Editing an antibody Fv against ribosomal protein uL23

The target was bacterial large ribosomal subunit protein uL23: MHPLEVLRRPVVTEKSVLMAEEGKYVFQTHPNANKMQIKEAVTQAFEVTVLKVNTLTMPGKRRRSRQRGGWESRSKAWKKAIVTLAPGERIELFESP

The starting Fv had a heavy chain (HC) and a light chain (LC), each numbered sequentially: VH: EVQLVESGGGLIQPGGSLRLSCVVSGFTVSRYNISWIRQAPGKGLEWVSVIQADGKLSYADSVKGRFTISRDSSQNTLYLQMNSLRAEDTAVYYCARLSSMSSAWGQGTLVTVSS VL: DIQMTQSPSPLSASVGDRVTITCQASQDIGTALNWYQQKPGKAPKLLIHDASKLKAGVPSRFSGSGSGTDFTFTISSLQPEDIATYYCQQLYSRSRTFGGGTKVEIK

Modelled complex:
């Protein structure tokens, strides 16, 4: 899998911005990417030292159905990666290499 | 064309002070971790100090309390203020931008501490 | 600070020999380790990053391996231009300490 196909987008929320101050960066990744592929992609894309990658599968958001009876639909599940960098290294979420 | 150019080295007596400068081009000094690293004649590399992009500082135990790293973003320059110099501080001093995939080093500036 | 212990030092070998240099960290640093080559009178040059990843333009006779605390740098077939001192450096902590260096000489 090409490194550019591994990382889909940064996850930018109030919480993820605070995590970045501690050298932790949150991405949406390709669902089939493993921790090593994610580490390699981040290292190559941003020229940073990755100490750790944590991944989890996030459930899709629930959406109200117009149909009665408690029907719910969910958007697709997605993979979240939390990437920990060496001290003082950073990723600027609005800039590309 | 990343470049780092050190200056300010020279001969100084023990107990004296010097300020080293590192003028950087090709990148902004405040956006990267930049280190001072020294090498005594015929000896190995010794990490001295770092200023991180976020402004956090660290020093080797051998220089804590005597050396101060700083930067001036308007001049794109890194500094090392060296006080209470000792004979064992004699070395070539490099400034360097070191990352997992790249290294950029200056040419070094010699500091000699001798009576 | 994380202490980096490097061996052997010095090392003499013949052209064509396989050269092995080891580096031991005082704590687990994962793969946050670089290898540098320094020739006399020159600034160090990065050869290998992330313990095993060869920098672009570096000859394939250079390699690195290891994780955790024990790391190995190898020159598969020593060339005359490889005469230099080699250093490991950890990037795990803010105080990015170096190993003591290994001077490689031709017999």
């Amino acid at each position: 899998m090409h490194p550019l196909e591994v990382l889909r987008r940064p996850v930018v929320t109030e919480k993820s911005v605070l995590m970045a101050e501690e050298g932790k960066y949150v991405f949406q990744t390709h669902p089939n990417a493993n921790k090593m592929q994610i580490k390699e992609a981040v290292t190559q894309a941003f020229e940073v030292t990755v100490l750790k990658v944590n991944t989890l599968t996030m459930p899709g958001k629930r959406r109200r159905s117009r149909q009665r009876g408690g029907w719910e639909s969910r958007s697709k599940a997605w993979k979240k990666a939390i990437v920990t960098l060496a001290p003082g290294e950073r990723i600027e979420l609005f800039e590309s290499p | 064309e990343v470049q780092l150019v050190e200056s300010g080295g020279g001969l100084i007596q023990p107990g004296g002070s010097l300020r080293l400068s590192c003028v950087v081009s090709g990148f902004t000094v405040s956006r990267y971790n930049i280190s001072w690293i020294r090498q005594a004649p015929g000896k190995g590399l010794e990490w001295v100090s770092v200023i991180q992009a976020d402004g956090k500082l660290s020093y080797a135990d051998s220089v804590k309390g005597r050396f101060t790293i700083s930067r001036d973003s308007s001049q794109n320059t890194l500094y090392l203020q060296m006080n209470s110099l000792r004979a064992e501080d004699t070395a070539v001093y490099y400034c360097a931008r070191l990352s997992s995939m790249s290294s950029a080093w200056g040419q070094g500036t010699l500091v000699t501490v001798s009576s | 600070d994380i202490q980096m212990t490097q061996s052997p030092s010095p090392l003499s070998a013949s052209v064509g020999d396989r050269v092995t240099i080891t580096c031991q960290a005082s704590q687990d640093i994962g793969t946050a380790l670089n290898w540098y080559q320094q020739k006399p009178g020159k600034a160090p040059k990065l050869l290998i990053h992330d313990a095993s990843k060869l920098k672009a333009g570096v000859p394939s006779r250079f390699s690195g391996s290891g994780s955790g605390t024990d790391f190995t740098f190898t020159i598969s077939s020593l060339q005359p231009e490889d005469i230099a001192t080699y250093y490991c450096q950890q990037l795990y902590s803010r105080s990015r300490t170096f190993g003591g260096g290994t001077k490689v000489e031709i017999k």

Every structure and binding outcome here was predicted by computer, and none was measured.

1. The predicted binding verdict on HC Ser100→Glu + LC Tyr92→Pro + LC Arg94→Lys: worsened. In the starting design, HC Ser100 in CDR-H3 hydrogen-bonded to the backbone of target Val48 and Thr49. In CDR-L3, LC Tyr92 lay against target Leu51 and LC Arg94 grazed target Pro87. The variant could not be placed reliably, so its contacts were unknown, and the starting design remained the current lead.

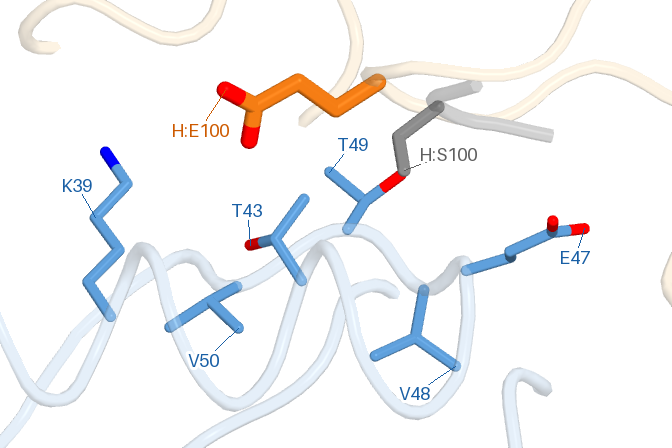
HC Ser100→Glu near target Glu47, Val48 and Thr49, with the old side chain gray, the new one orange and target residues blue. These views use one predicted model apiece and draw its polar contacts as dashes; the text follows the consensus of the predictions, so the two can differ.

2. With HC Asn33→Asp + HC Ser100→Arg + LC Thr31→Pro, modelled affinity seemed far lower than the current lead's. All three original residues had made hydrogen bonds, including HC Asn33 to the backbone of target Pro87 and LC Thr31 to target Lys39. Disturbing them together was plausibly costly, but no dependable binding geometry emerged to confirm that.

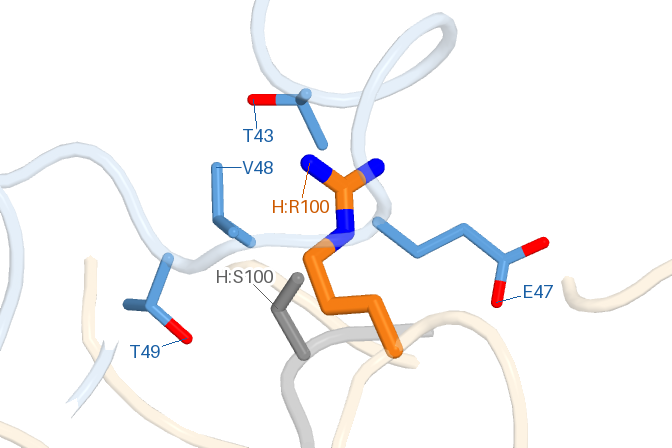
HC Ser100→Arg, laid onto the earlier pose, beside target Thr43, Glu47, Val48 and Thr49.

3. The prediction flagged HC Ser99→Val as a possible affinity gain. This CDR-H3 serine had only brushed target Glu47 and Thr49, whereas valine settled against Glu47. Its branched, nonpolar side chain probably filled space that serine had left open. The variant became the current lead.

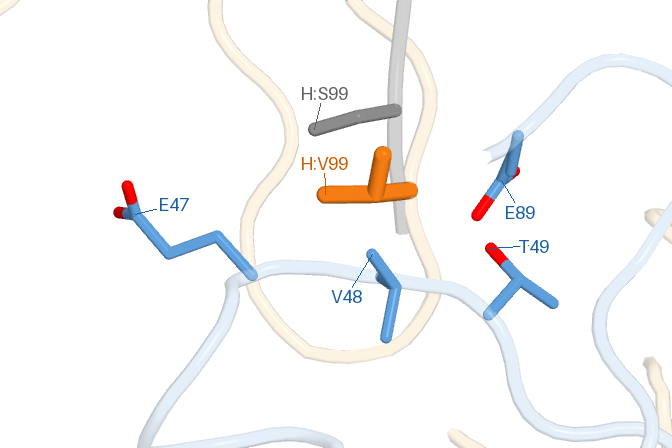
HC Ser99→Val among target Glu47, Val48, Thr49 and Glu89.

4. HC Met101→Trp + LC Tyr92→Gly + LC Arg94→Lys probably left the Fv binding far less tightly, according to the model. HC Met101 had rested on target helix residues Thr43 and Gln44, and LC Tyr92 on the strand residue Leu51. Tryptophan may have been too bulky, and glycine offered no side chain, but without a trustworthy structure neither explanation could be checked.

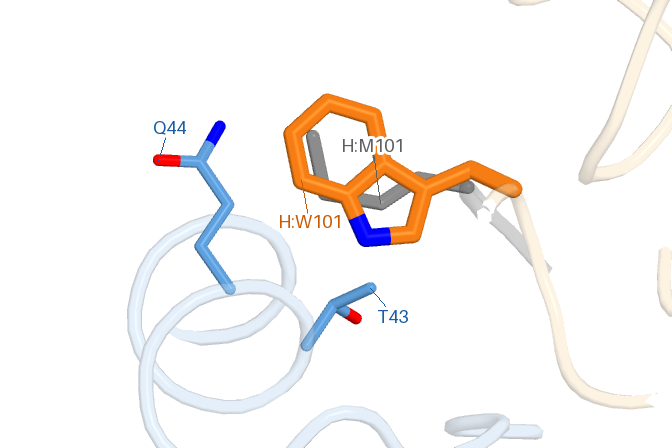
HC Met101→Trp beside target Thr43 and Gln44.

5. The Fv bearing HC Ser30→Arg + HC Ser102→Ala was predicted to engage the target more tightly than the current lead did. HC Ala102 nestled against target Glu47, which serine had hardly reached. HC Arg30, in CDR-H1, found no lasting contact, although serine there had made a backbone hydrogen bond to target Arg90. Both edits were carried forward.

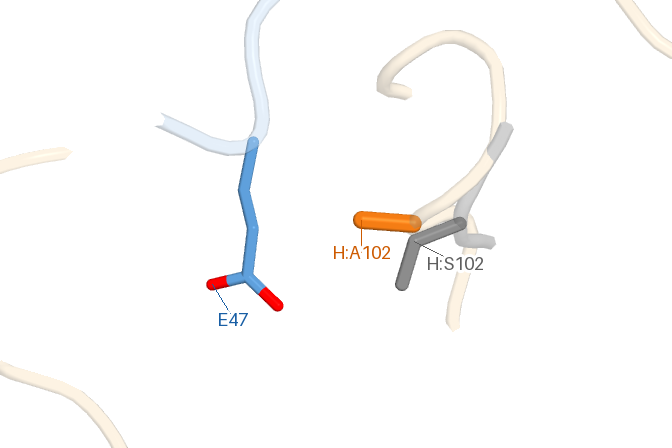
HC Ser102→Ala next to target Glu47.

6. For HC Gln52→His + HC Met101→Ser + HC Ala102→Ser, the computed verdict was that binding worsened. In CDR-H2, histidine kept glutamine's contact with target Gly88, and HC Ala53 and Asp54 gained backbone hydrogen bonds to that glycine, while HC Asn33 lost its packing there. The two serines only skimmed target Thr43, Gln44 and Glu47. Thinner packing at those positions may have outweighed the new bonds.

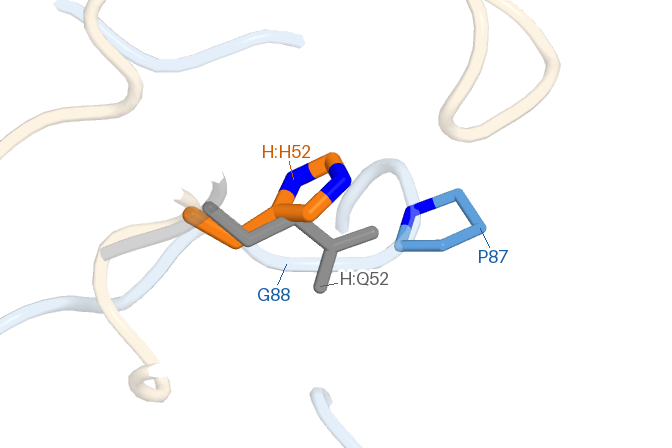
HC Gln52→His beside target Pro87 and Gly88.

7. The HC Asp54→Asn + HC Ser100→Thr + HC Ala102→Asn variant appeared to have much lower predicted affinity than the current lead. HC Asn54 still grazed target Gly88, HC Thr100 kept the backbone hydrogen bond to target Thr49, and HC Asn102 added a bond to target Glu47. However, HC Val99 came off target Val48, and LC Leu91 off Thr49. The larger CDR-H3 side chains perhaps spoiled their neighbours' fit.

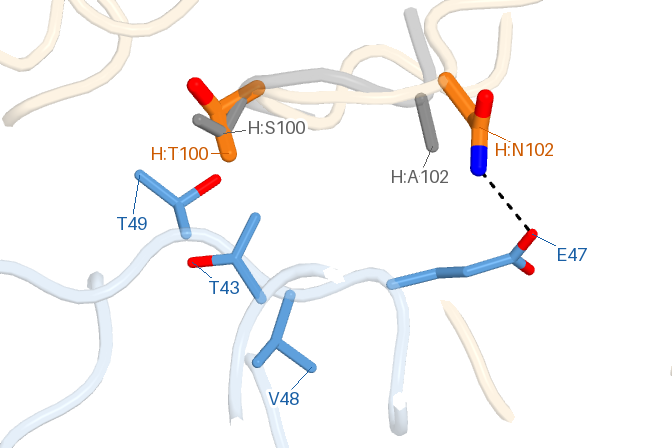
HC Ser100→Thr + HC Ala102→Asn with target Thr43, Glu47, Val48 and Thr49.

8. HC Asp54→Tyr + HC Val99→Asn + LC Arg94→Tyr drew a flag for a possible loss of modelled affinity. HC Tyr54 reached target Glu21 and LC Tyr94 leaned on target Pro87, but the Fv shifted. HC Asn99 gave up valine's packing on target Val48, and hydrogen bonds disappeared from HC Tyr32 to target Glu47 and from HC Asn33 to Pro87. The new aromatic contacts apparently did not compensate.

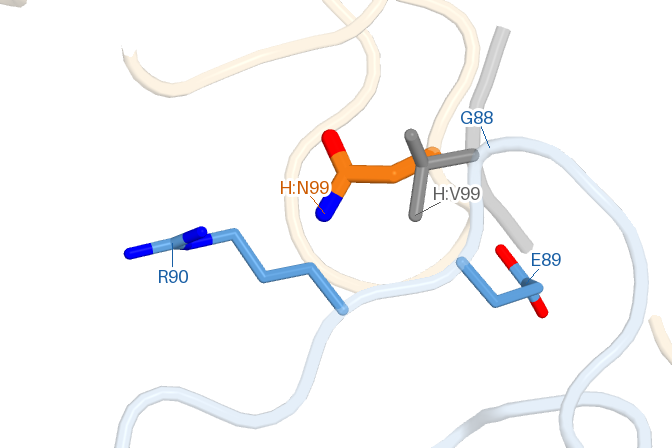
HC Val99→Asn near target Gly88, Glu89 and Arg90, with the old binder laid onto the new pose.

9. By the prediction, LC Gly30→Leu + LC Thr31→Ser + LC Arg96→Tyr probably made the Fv bind more tightly. In CDR-L1, LC Leu30 added a hydrophobic contact with target Leu51, and LC Ser31 preserved the hydrogen bond to target Lys39. LC Tyr96 surrendered arginine's salt bridge with target Glu89 and merely brushed Pro87, whose backbone gained a bond from HC Gln52. No edit was isolated, and all three entered the current lead.

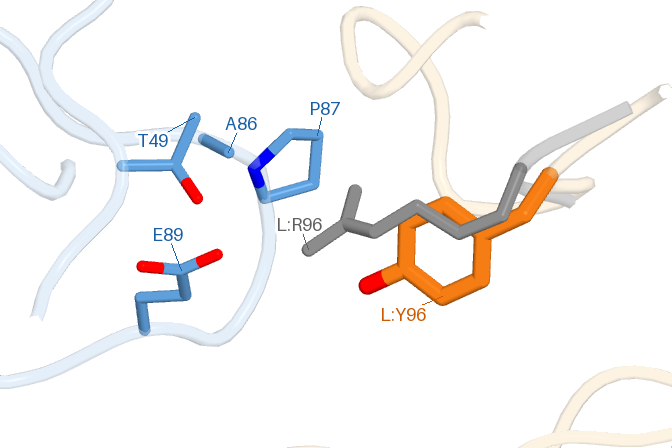
LC Arg96→Tyr among target Thr49, Ala86, Pro87 and Glu89.

10. The modelled binding verdict on HC Asn33→Asp + HC Met101→Leu: greatly worsened. The Fv moved, and HC Leu101 made a backbone hydrogen bond with target Glu47 in place of methionine's helix contacts. HC positions 33 and 52 both lost their bonds to target Pro87. Unlike asparagine, charged aspartate cannot donate a side-chain hydrogen bond to a backbone carbonyl, which may have contributed.

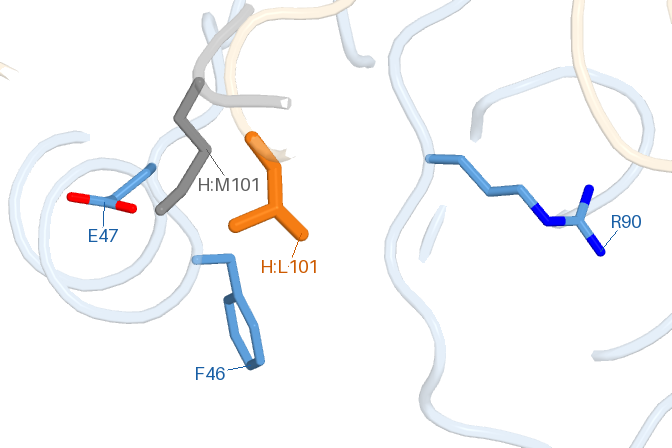
HC Met101→Leu near target Phe46, Glu47 and Arg90, with the old binder laid onto the new pose.

11. After HC Asp54→Leu + LC Ser31→Leu + LC Leu91→Trp, computed affinity looked far lower than the current lead's. The model found no convincing placement, leaving only the old contacts as clues. Leucine could not replace LC Ser31's hydrogen bond to target Lys39, and tryptophan may have crowded target Thr49, where LC Leu91 had fitted. HC Asp54 had made only glancing contacts.

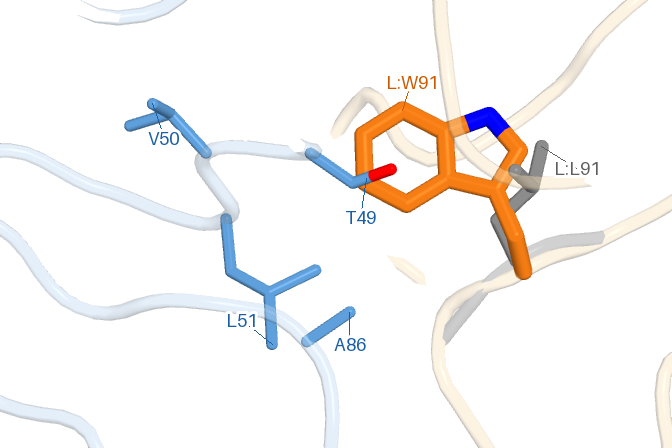
LC Leu91→Trp, laid onto the earlier pose, beside target Thr49, Val50, Leu51 and Ala86.

12. The model flagged HC Ser100→Val for a possible large affinity loss. Valine still touched target Thr49, but the backbone hydrogen bond was gone, as was the packing of HC Val99 on target Val48 and HC Ala102 on target Glu47. Threonine had kept that bond in step 7, yet nearby packing suffered there too. This suggested a site with little room for anything larger than serine.

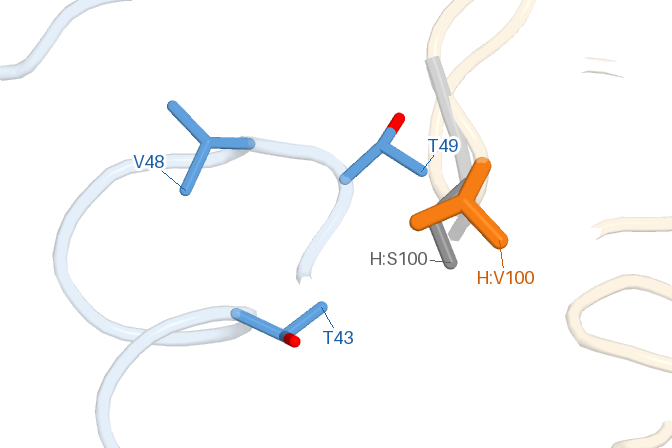
HC Ser100→Val with target Thr43, Val48 and Thr49.

13. HC Arg30→Ser probably left predicted binding about as tight as before. Arginine had sat near the like-charged target Arg90, and serine made no stable contact, so neither offered an obvious benefit. This reversal pointed to HC Ala102 as the useful edit in step 5. The current lead kept HC Arg30.

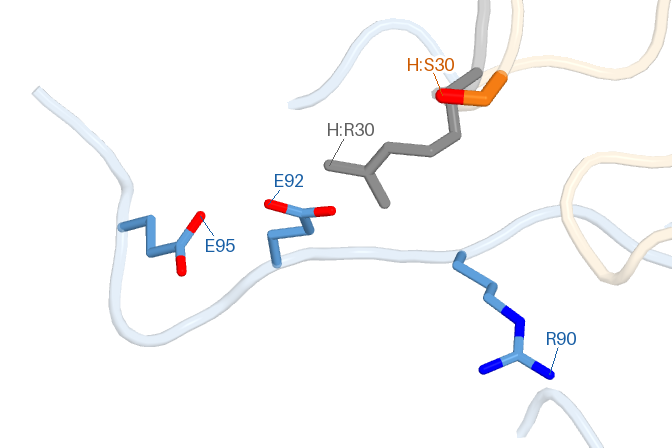
HC Arg30→Ser near target Arg90, Glu92 and Glu95.

14. The Fv carrying LC Ser31→Gly + LC Arg94→Lys was expected to hold the target about as tightly as the current lead did. Glycine lost the hydrogen bond to target Lys39, while lysine grazed target Pro87 as arginine had. That bond therefore seemed dispensable, and its loss an unlikely sole cause of the drop in step 11. Neither edit was kept.

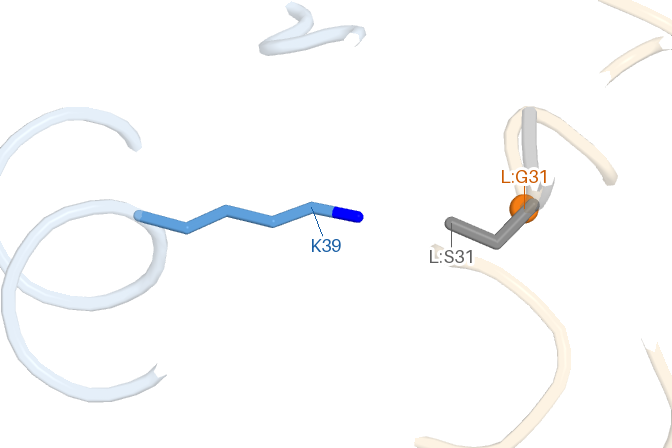
LC Ser31→Gly beside target Lys39.

15. For HC Arg30→Ser + HC Ile34→Met + HC Ser58→Thr, the predicted binding verdict was steady. None of these positions held a persistent target contact before or after. Elsewhere, LC Arg94 gained packing against target Pro87 as HC Gln52 lost its hydrogen bond there. The current lead stood.

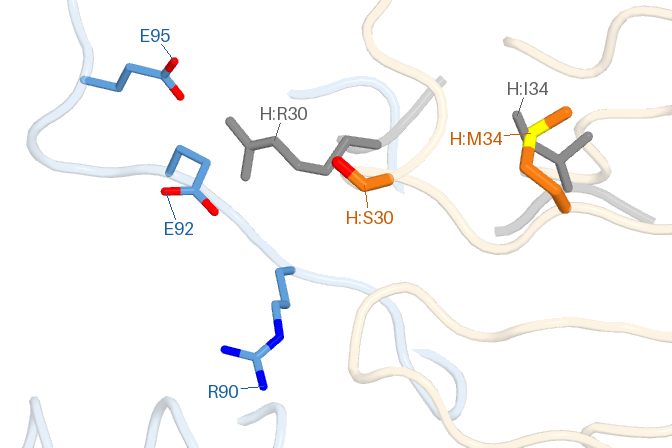
HC Arg30→Ser + HC Ile34→Met with target Arg90, Glu92 and Glu95.

16. With HC Gln52→His + HC Ser58→Thr + HC Met101→Ala, modelled affinity seemed higher than the current lead's. Histidine dropped the bond to target Pro87 but stayed against Gly88, and HC Ala53 and Asp54 again bonded to that glycine, backbone to backbone. HC Ala101 scarcely reached the target helix, HC Tyr32 gained a hydrogen bond to the backbone of target Phe46, and HC Thr58 made no steady contact. Histidine had also appeared in the weaker step 6 variant, so the surrounding residues evidently mattered. All three edits were kept.

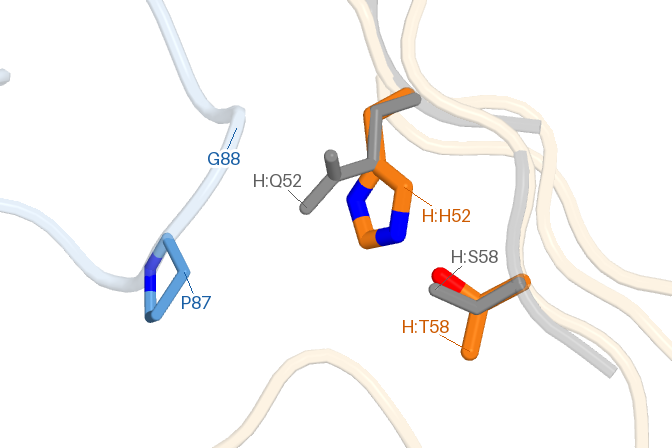
HC Gln52→His + HC Ser58→Thr with target Pro87 and Gly88.

The best design combined steps 3, 5, 9 and 16, and was predicted to bind far better than the start: VH: EVQLVESGGGLIQPGGSLRLSCVVSGFTVRRYNISWIRQAPGKGLEWVSVIHADGKLTYADSVKGRFTISRDSSQNTLYLQMNSLRAEDTAVYYCARLVSAASAWGQGTLVTVSS VL: DIQMTQSPSPLSASVGDRVTITCQASQDILSALNWYQQKPGKAPKLLIHDASKLKAGVPSRFSGSGSGTDFTFTISSLQPEDIATYYCQQLYSRSYTFGGGTKVEIK

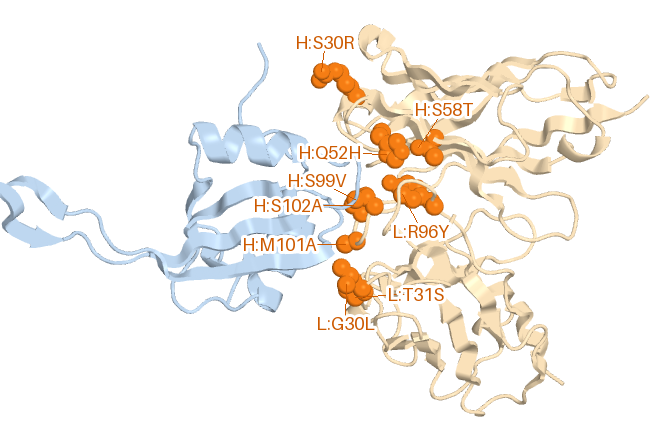
The whole final complex, with the target pale blue, the binder pale orange and side chains that differ from the start as orange spheres.

So what did this target want? Along target Glu47 to Thr49, the predictions favored a compact CDR-H3: nonpolar HC Val99 and Ala102 for packing, and small HC Ser100 for a backbone hydrogen bond. HC Tyr32 and Arg97 met Glu47 with a hydrogen bond and a salt bridge. At the target's Pro87 and Gly88 loop, they favored backbone recognition by HC Asn33, Ala53 and Asp54, seen with histidine at HC 52 and alanine at HC 101.

Around that core, hydrophobic LC Leu30 and Tyr92 covered target Leu51, while salt bridges joined HC Arg31 to target Glu92 and LC Asp50 to target Lys39. HC positions 30, 34 and 58 appeared tolerant of the edits tried.

The clearest thing to avoid was a larger residue at HC 100. The predictions also disfavored aspartate at HC 33, tryptophan at HC 101 or LC 91, polar replacements at HC 99 or 102, and removal of the LC Tyr92 ring, although those edits were only tried alongside others.